# Mutations in a minibinder against a GreA/GreB domain protein

The target is a transcription elongation factor GreA/GreB C-terminal domain-containing protein from Micrococcales.

Target sequence: MEDVVEKIWMTPTALQRLQEELAELTRGGAQSSARARELRGLIEHAEVAAKPDDGRVEPGMQVSVRFESTGREATFLLGSRALAGLDPTVEVDVYSADSPLGRALVGSTVGSTVTFTPPAGQQRVSVLAAVPFA

Starting binder sequence: HVNYTLKMKKKNGVIKVVINISSSKFNYTLKLIVEKDKDGDIIATGYLYDGKKLIEEFTEVLSSKITKEEIKRQAINIVYEYFGIRLEEQ

Structure prediction before any mutation:
Amino acid sequence: MEDVVEKIWMTPTALQRLQEELAELTRGGAQSSARARELRGLIEHAEVAAKPDDGRVEPGMQVSVRFESTGREATFLLGSRALAGLDPTVEVDVYSADSPLGRALVGSTVGSTVTFTPPAGQQRVSVLAAVPFA
Amino acid sequence: HVNYTLKMKKKNGVIKVVINISSSKFNYTLKLIVEKDKDGDIIATGYLYDGKKLIEEFTEVLSSKITKEEIKRQAINIVYEYFGIRLEEQ
């Protein structure tokens, strides 16, 4: 029953690396280890398809933002650093979708301004672009 | 102006990055511990503090090709994502 289970976006290469590690653990007799359990969960929930090019931010998108307090802009792949790090061809900065900033960005649309509230106080962030990571 | 320190050192194959960010109103710390596991994966464990209070802990796998400069850049980005403070590279 996958309808209620959240998918975890990753590159196809990252998924292949997880599958290879699980296979190695299985051949070594460690199929019941905590690591093997973790890998099976990640693989079961993996999503490798490119996200729709619809201007909505979600993990798997390359996102450009402007921090309104400073005027600084940043462009990054929104996702898991751990999973993106398994793919050496990912050369863009990766920001965590689970960080306070990442959580504020997920579900927003290009042209909107979101807020997140780090310990020092609320900050405004404008979404300038969001394109599927290819 | 926000005053900060960034210290990186390697001991026994473990890289530790500590970023402390302070002003008269706050004292934030990122401690990032980077080590290589037996399979060659680079594991980063991050600890984020407000004063002495641990407010966040996470673990991530980094690229096996990561350099010390990239670890520093990632630590700065983590501070931005969690504390909303963009540090200038010095």

All structures and binding outcomes here are computed predictions, and none has been measured experimentally.

## Step 1: E81N

After E81N, the predicted interface is much less stable, and the starting design remains the incumbent. The binder's helical Glu81 forms a salt bridge with target Arg81, packs against Tyr95 and Ser99, and hydrogen-bonds to the backbones of Ser96 and Leu101. The variant has no reliable pose, perhaps because asparagine lacks both the charge and the reach.

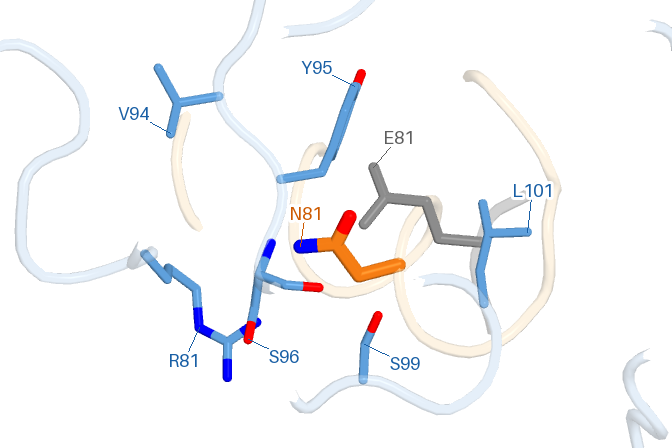
E81N near target Arg81, Tyr95 and Ser96, with the old side chain gray, the new one orange and target residues blue. Throughout, dashed lines are the polar contacts of just the one model drawn; the text goes by what most predictions agree on, which may be fewer bonds.

## Step 2: Y28F+R86E

With Y28F+R86E, binding is likely to be better, and both mutations are kept. In a binder loop, Arg86 sits beside the like-charged target Arg72; Glu86 turns this into a salt bridge and hydrogen-bonds to Thr70. On the binder's third strand, Phe28 still rests on target Pro119 and Ala120 but loses tyrosine's hydrogen bond. Relieved repulsion is a plausible cause, although the mutations arrive together and the pose shifts.

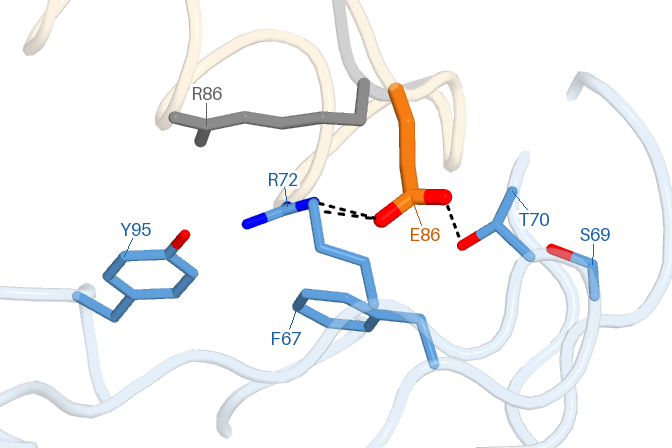
R86E with target Phe67, Thr70 and Arg72.

## Step 3: D41Y+G84I

Following D41Y+G84I, the binder is expected to bind far less tightly, so the incumbent stands. Tyrosine on the fourth strand gives up Asp41's salt bridge to target Arg17. Ile84 lies against target Phe67, Phe116, Pro118 and Gln123, but the loop glycine's backbone hydrogen bond to Gln123 disappears. The added hydrophobic contact evidently does not offset the losses.

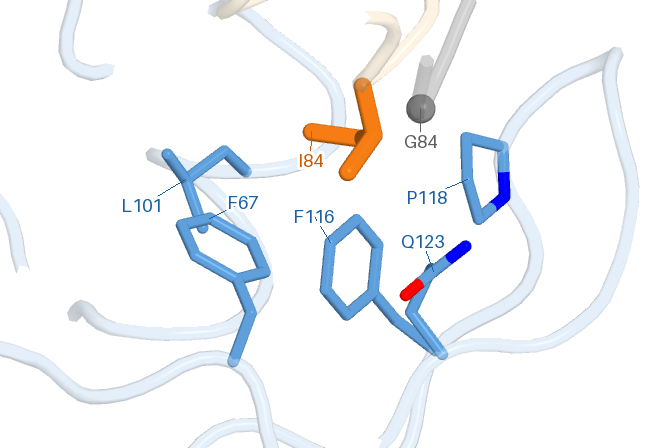
G84I among target Phe67, Phe116, Pro118 and Gln123.

## Step 4: L62F+Y80V

The interface after L62F+Y80V is plausibly more stable, and this design becomes the incumbent. On the binder's helix, Val80 keeps tyrosine's contact with target Phe67 and exchanges Leu101 and Phe116 for Tyr95. Phe62, on the fifth strand, only grazes target Arg81. A compact side chain may suit this aromatic patch, but neither mutation is isolated.

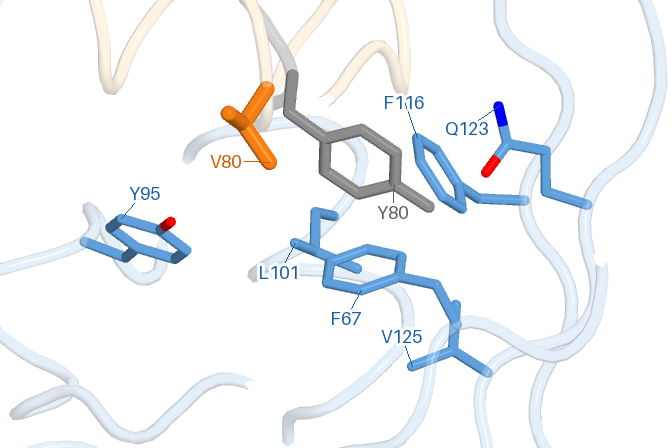
Y80V with target Phe67, Tyr95, Leu101 and Phe116.

## Step 5: F62S+E81G

If F62S+E81G is introduced, binding is likely to be much poorer, and it is discarded. Binder position 62 is marginal with either residue. Gly81 retains the backbone hydrogen bond to target Leu101 but loses everything the glutamate side chain supplies, which probably matters more.

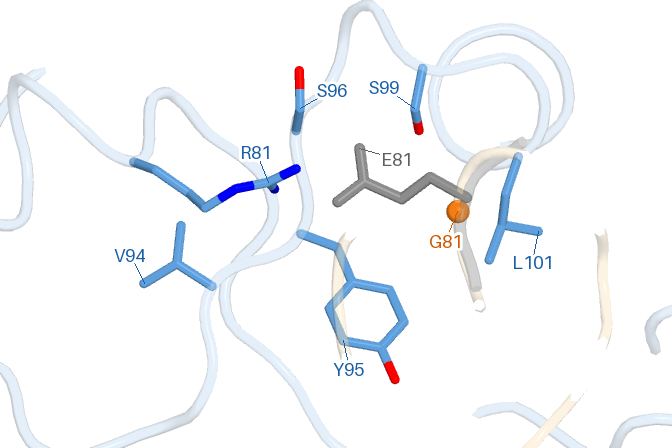
E81G with target Arg81, Ser96, Ser99 and Leu101.

## Step 6: E60D+E81M

E60D+E81M is predicted to bind far less tightly than the incumbent, which stays. The binder's Glu60, on the fifth strand, and Glu81 both pair with target Arg81. The shorter Asp60 loses that pairing, while Met81 only packs against target Tyr95, and the pose shifts. Methionine has the length but no carboxylate.

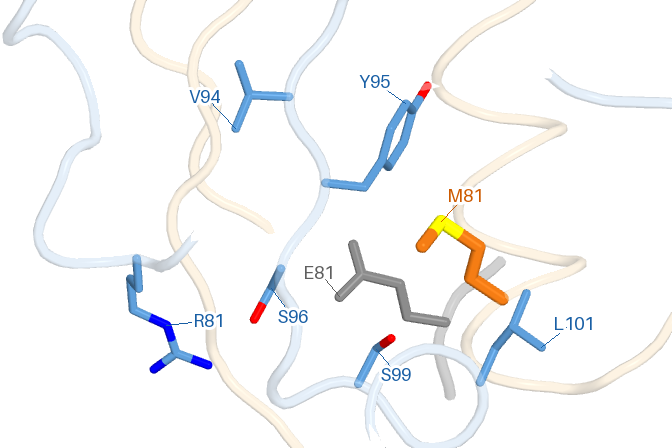
E81M with target Arg81, Tyr95 and Ser96.

## Step 7: E70Q+Y82F

After E70Q+Y82F, the modelled interface is less stable, and neither mutation is retained. Both lie on the binder's helix. Gln70 loosens the contact with target Gly85, and Phe82, lacking the hydroxyl, keeps target Pro100 but loses Ser99. Either could contribute.

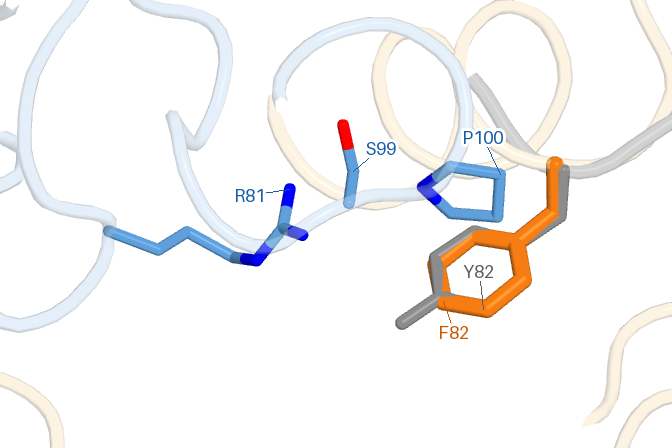
Y82F beside target Ser99 and Pro100.

## Step 8: R73V+E81R

With R73V+E81R, binding is likely to be far poorer, leaving the incumbent unchanged. No dependable pose emerges. Valine cannot make the salt bridge from the binder's helical Arg73 to target Asp93, and arginine at binder position 81 would presumably repel target Arg81.

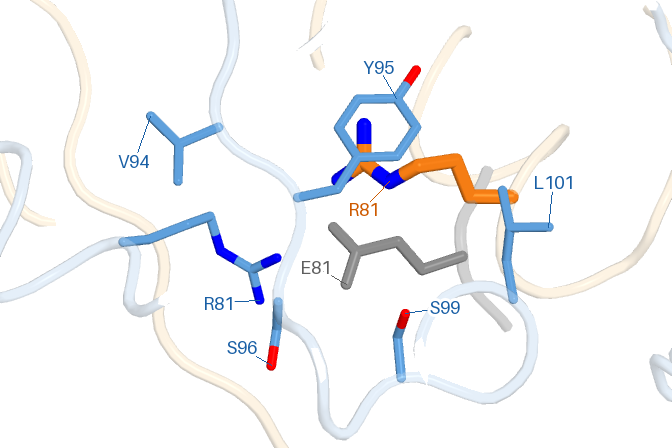
E81R with target Arg81, Tyr95 and Ser99.

## Step 9: F62D+I78H

Following F62D+I78H, the binder is expected to bind less tightly, and the pair is dropped. Asp62 only brushes target Ala82. Helical His78 packs against target Arg81 as isoleucine does and adds a hydrogen bond, but binder Gln74 loses its own bond to that arginine. The new bond may merely displace an existing one.

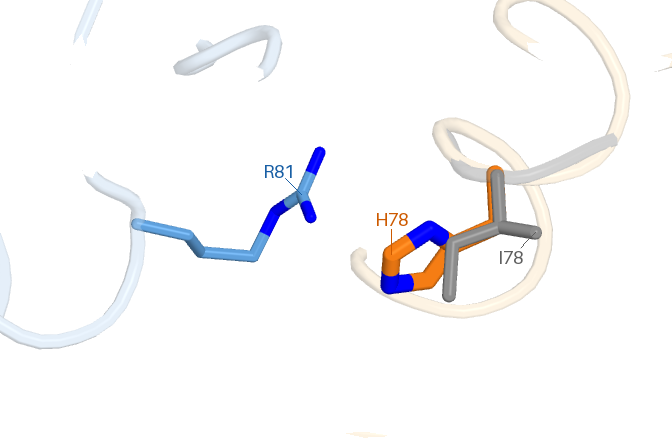
I78H beside target Arg81.

## Step 10: N77M+E81L

The predicted interface after N77M+E81L is far less stable, so the incumbent holds. In it, the binder's helical Asn77 lies against target Asp93 and Tyr95. The variant cannot be placed with confidence, possibly because two nonpolar side chains now face a site rich in polar groups.

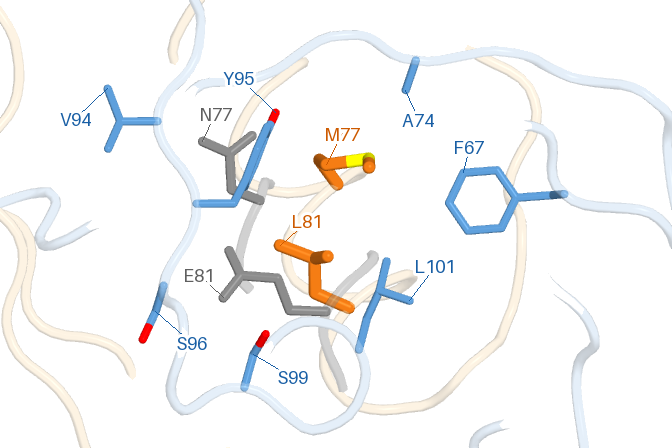
N77M+E81L with target Tyr95, Ser96, Ser99 and Leu101.

## Step 11: D39G+Y82F

If D39G+Y82F is made, binding is likely to be comparable, and the incumbent is kept. Binder loop position 39 has no persistent target contact before or after. Phe82 again keeps target Pro100 and loses Ser99, suggesting that the hydroxyl is dispensable and that the decline in step 7 owes more to E70Q.

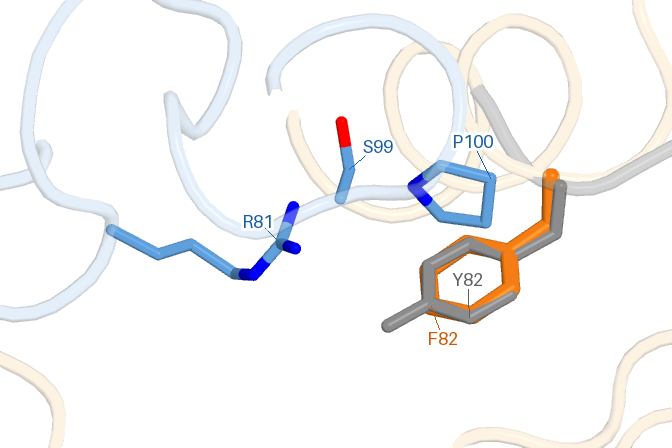
Y82F with target Arg81, Ser99 and Pro100.

## Step 12: K65N

Following K65N, the binder is predicted to bind more tightly, and the mutation is carried forward. The loop lysine makes no lasting contact, and asparagine only skims target Arg17, Gly85 and Leu86. Removing positive charge near Arg17 may help, but the contacts do not explain the gain.

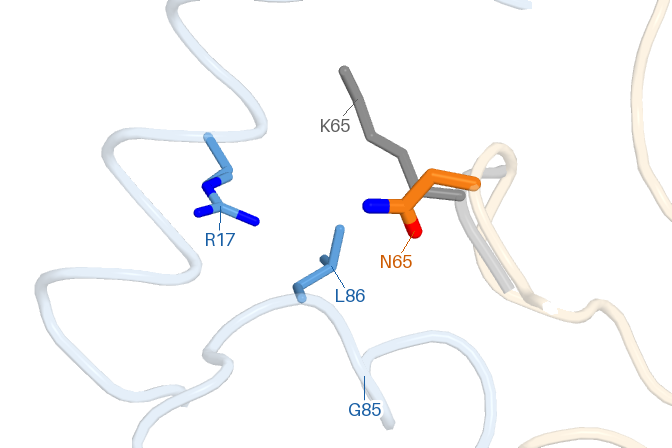
K65N near target Arg17, Gly85 and Leu86.

## Step 13: Q74E+F83L

The interface after Q74E+F83L is plausibly more stable, giving a new incumbent. On the binder's helix, Glu74 replaces glutamine's hydrogen bond to target Arg81 with a salt bridge. Leu83 preserves the packing on target Pro119 and adds a backbone hydrogen bond to Gln123, while binder Asn77 gains a bond to target Asp93. The credit cannot be divided.

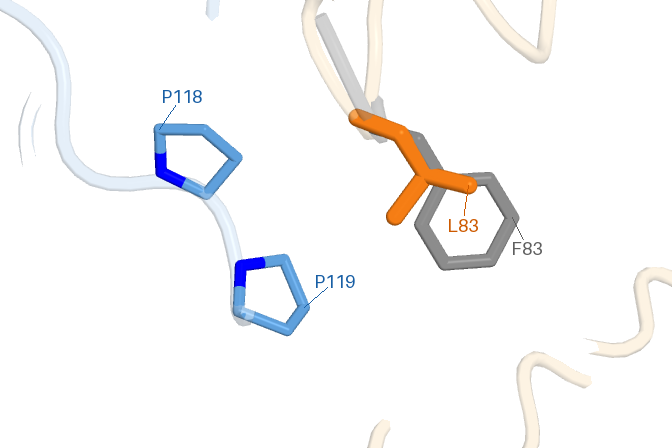
F83L beside target Pro118 and Pro119.

## Step 14: D39E+G84A

With D39E+G84A, binding is likely to be much poorer, and both are discarded. Glu39 trades an unfavorable approach to target Glu38 for contact with Ala34. Ala84 meets target Phe67, Phe116 and Gln123, but the backbone bond to Gln123 goes, as with isoleucine, and binder Glu86 loses its salt bridge. Even a methyl group may disturb this loop.

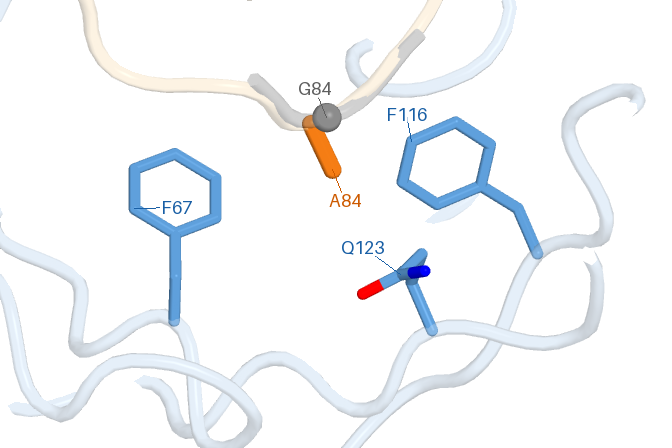
G84A with target Phe67, Phe116 and Gln123.

## Step 15: E60R+R73G

E60R+R73G is expected to bind far less tightly, so the incumbent stays. Binder Arg60 lies against target Arg81 with the same charge, where glutamate forms a salt bridge, and Gly73 abandons the bridge to target Asp93. Both losses plausibly contribute.

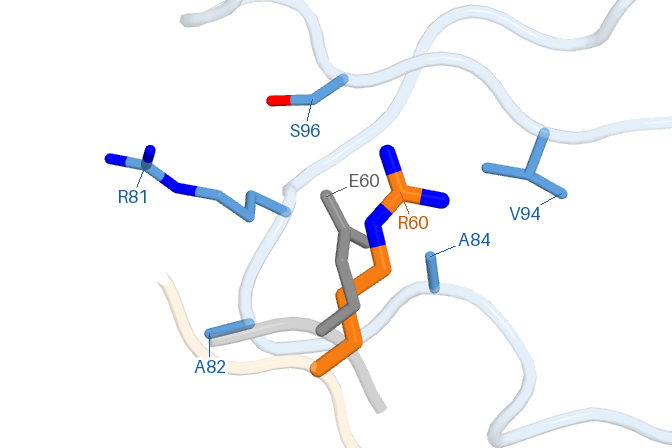
E60R near target Arg81 and Ala82, with the old binder laid onto the new pose.

## Step 16: N77G+E81F

After N77G+E81F, the computed interface is far less stable, and the pair is rejected. The pose is too uncertain to interpret. Glycine removes the side chain that meets target Asp93 and Tyr95 and may weaken the binder's helix, while phenylalanine cannot reproduce Glu81's polar interactions.

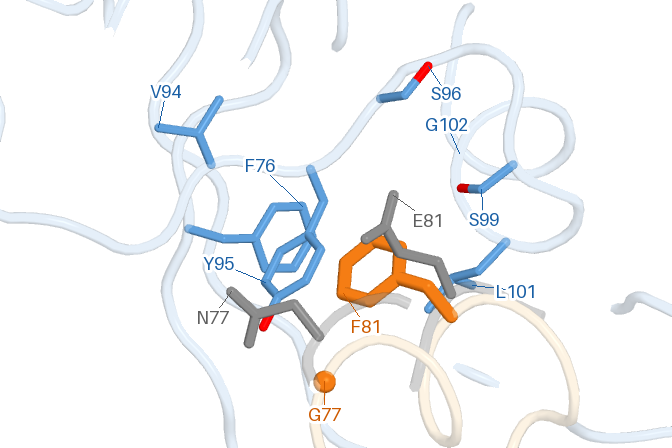
N77G+E81F with target Tyr95, Ser96, Ser99 and Leu101.

## Step 17: K38I+Y82K

If K38I+Y82K is made, binding is likely to be much poorer, and the incumbent remains. Binder loop position 38 stays essentially clear of the target. Lys82 makes only glancing contacts where tyrosine rests on target Ser99 and Pro100. Since phenylalanine can be tolerated, the ring is probably what matters.

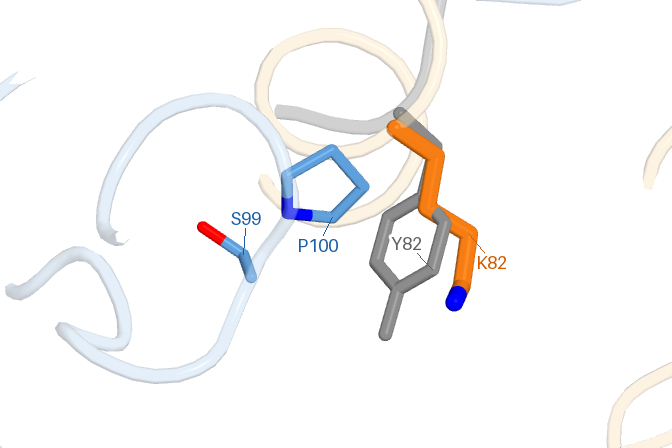
Y82K beside target Ser99 and Pro100.

## Step 18: V61I+G84R

Following V61I+G84R, the binder is predicted to bind far less tightly, and neither mutation is kept. No trustworthy pose is found. Isoleucine only modestly enlarges the fifth-strand valine that touches target Ala82, so the likelier cause is the bulky arginine replacing binder Gly84.

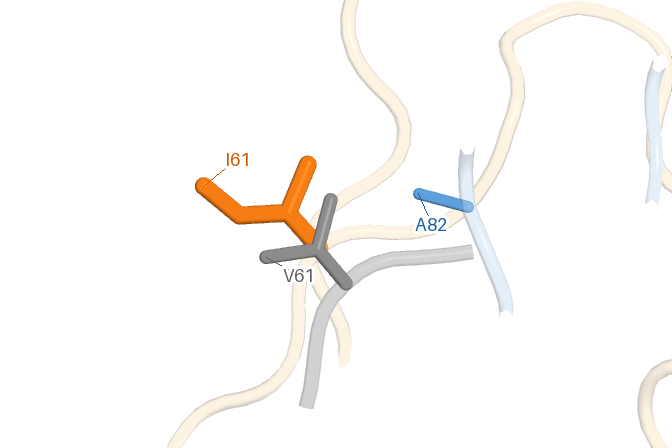
V61I beside target Ala82, with the variant laid onto the earlier design's pose.

## Step 19: E74R+E81L

The modelled interface after E74R+E81L is much less stable, and the incumbent stands. The mutations remove two binder carboxylates paired with target Arg81 and introduce a like charge, which may explain why no convincing pose results.

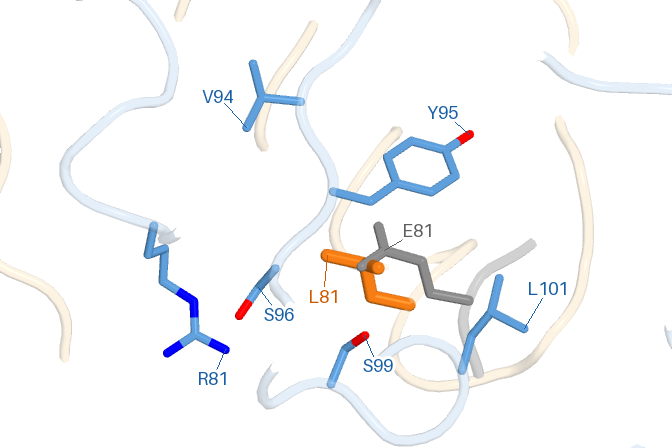
E81L with target Arg81, Ser96, Ser99 and Leu101.

## The final design

The best design is that of step 13, carrying Y28F+L62F+K65N+Q74E+Y80V+F83L+R86E. It is predicted to bind far better than the starting design, with a confidently modelled interface.

Final binder sequence: HVNYTLKMKKKNGVIKVVINISSSKFNFTLKLIVEKDKDGDIIATGYLYDGKKLIEEFTEVFSSNITKEEIKREAINIVVEYLGIELEEQ

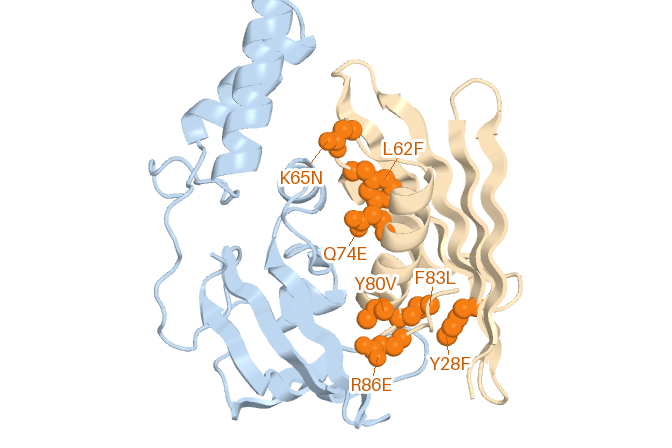
The final complex, with the target pale blue, the binder pale orange and side chains that differ from the start as orange spheres.

## What the target asks of a binder

The predictions favor complementary charge: glutamates at binder positions 60, 74 and 81 around target Arg81, glutamate at 86 facing target Arg72, and arginine at 73 facing target Asp93. Glu81 has the strongest support, since every variant replacing it is predicted to be far worse, including the lone change to asparagine.

Around these charges, the favored binder has asparagine at 77 against target Asp93 and Tyr95, isoleucine at 78 against Arg81, valine at 80 against Phe67 and Tyr95, and an aromatic ring at 82 on Pro100. Hydrophobic residues at binder positions 28, 55 and 83 cover target Pro119, and glycine at 84 bonds through its backbone to target Gln123. Most of these preferences are inferred from paired mutations or from contacts alone.

The predictions argue against positive charge beside target Arg81 or Arg72, lysine in place of the ring at binder position 82, and any side chain at binder position 84, even one that adds hydrophobic contact.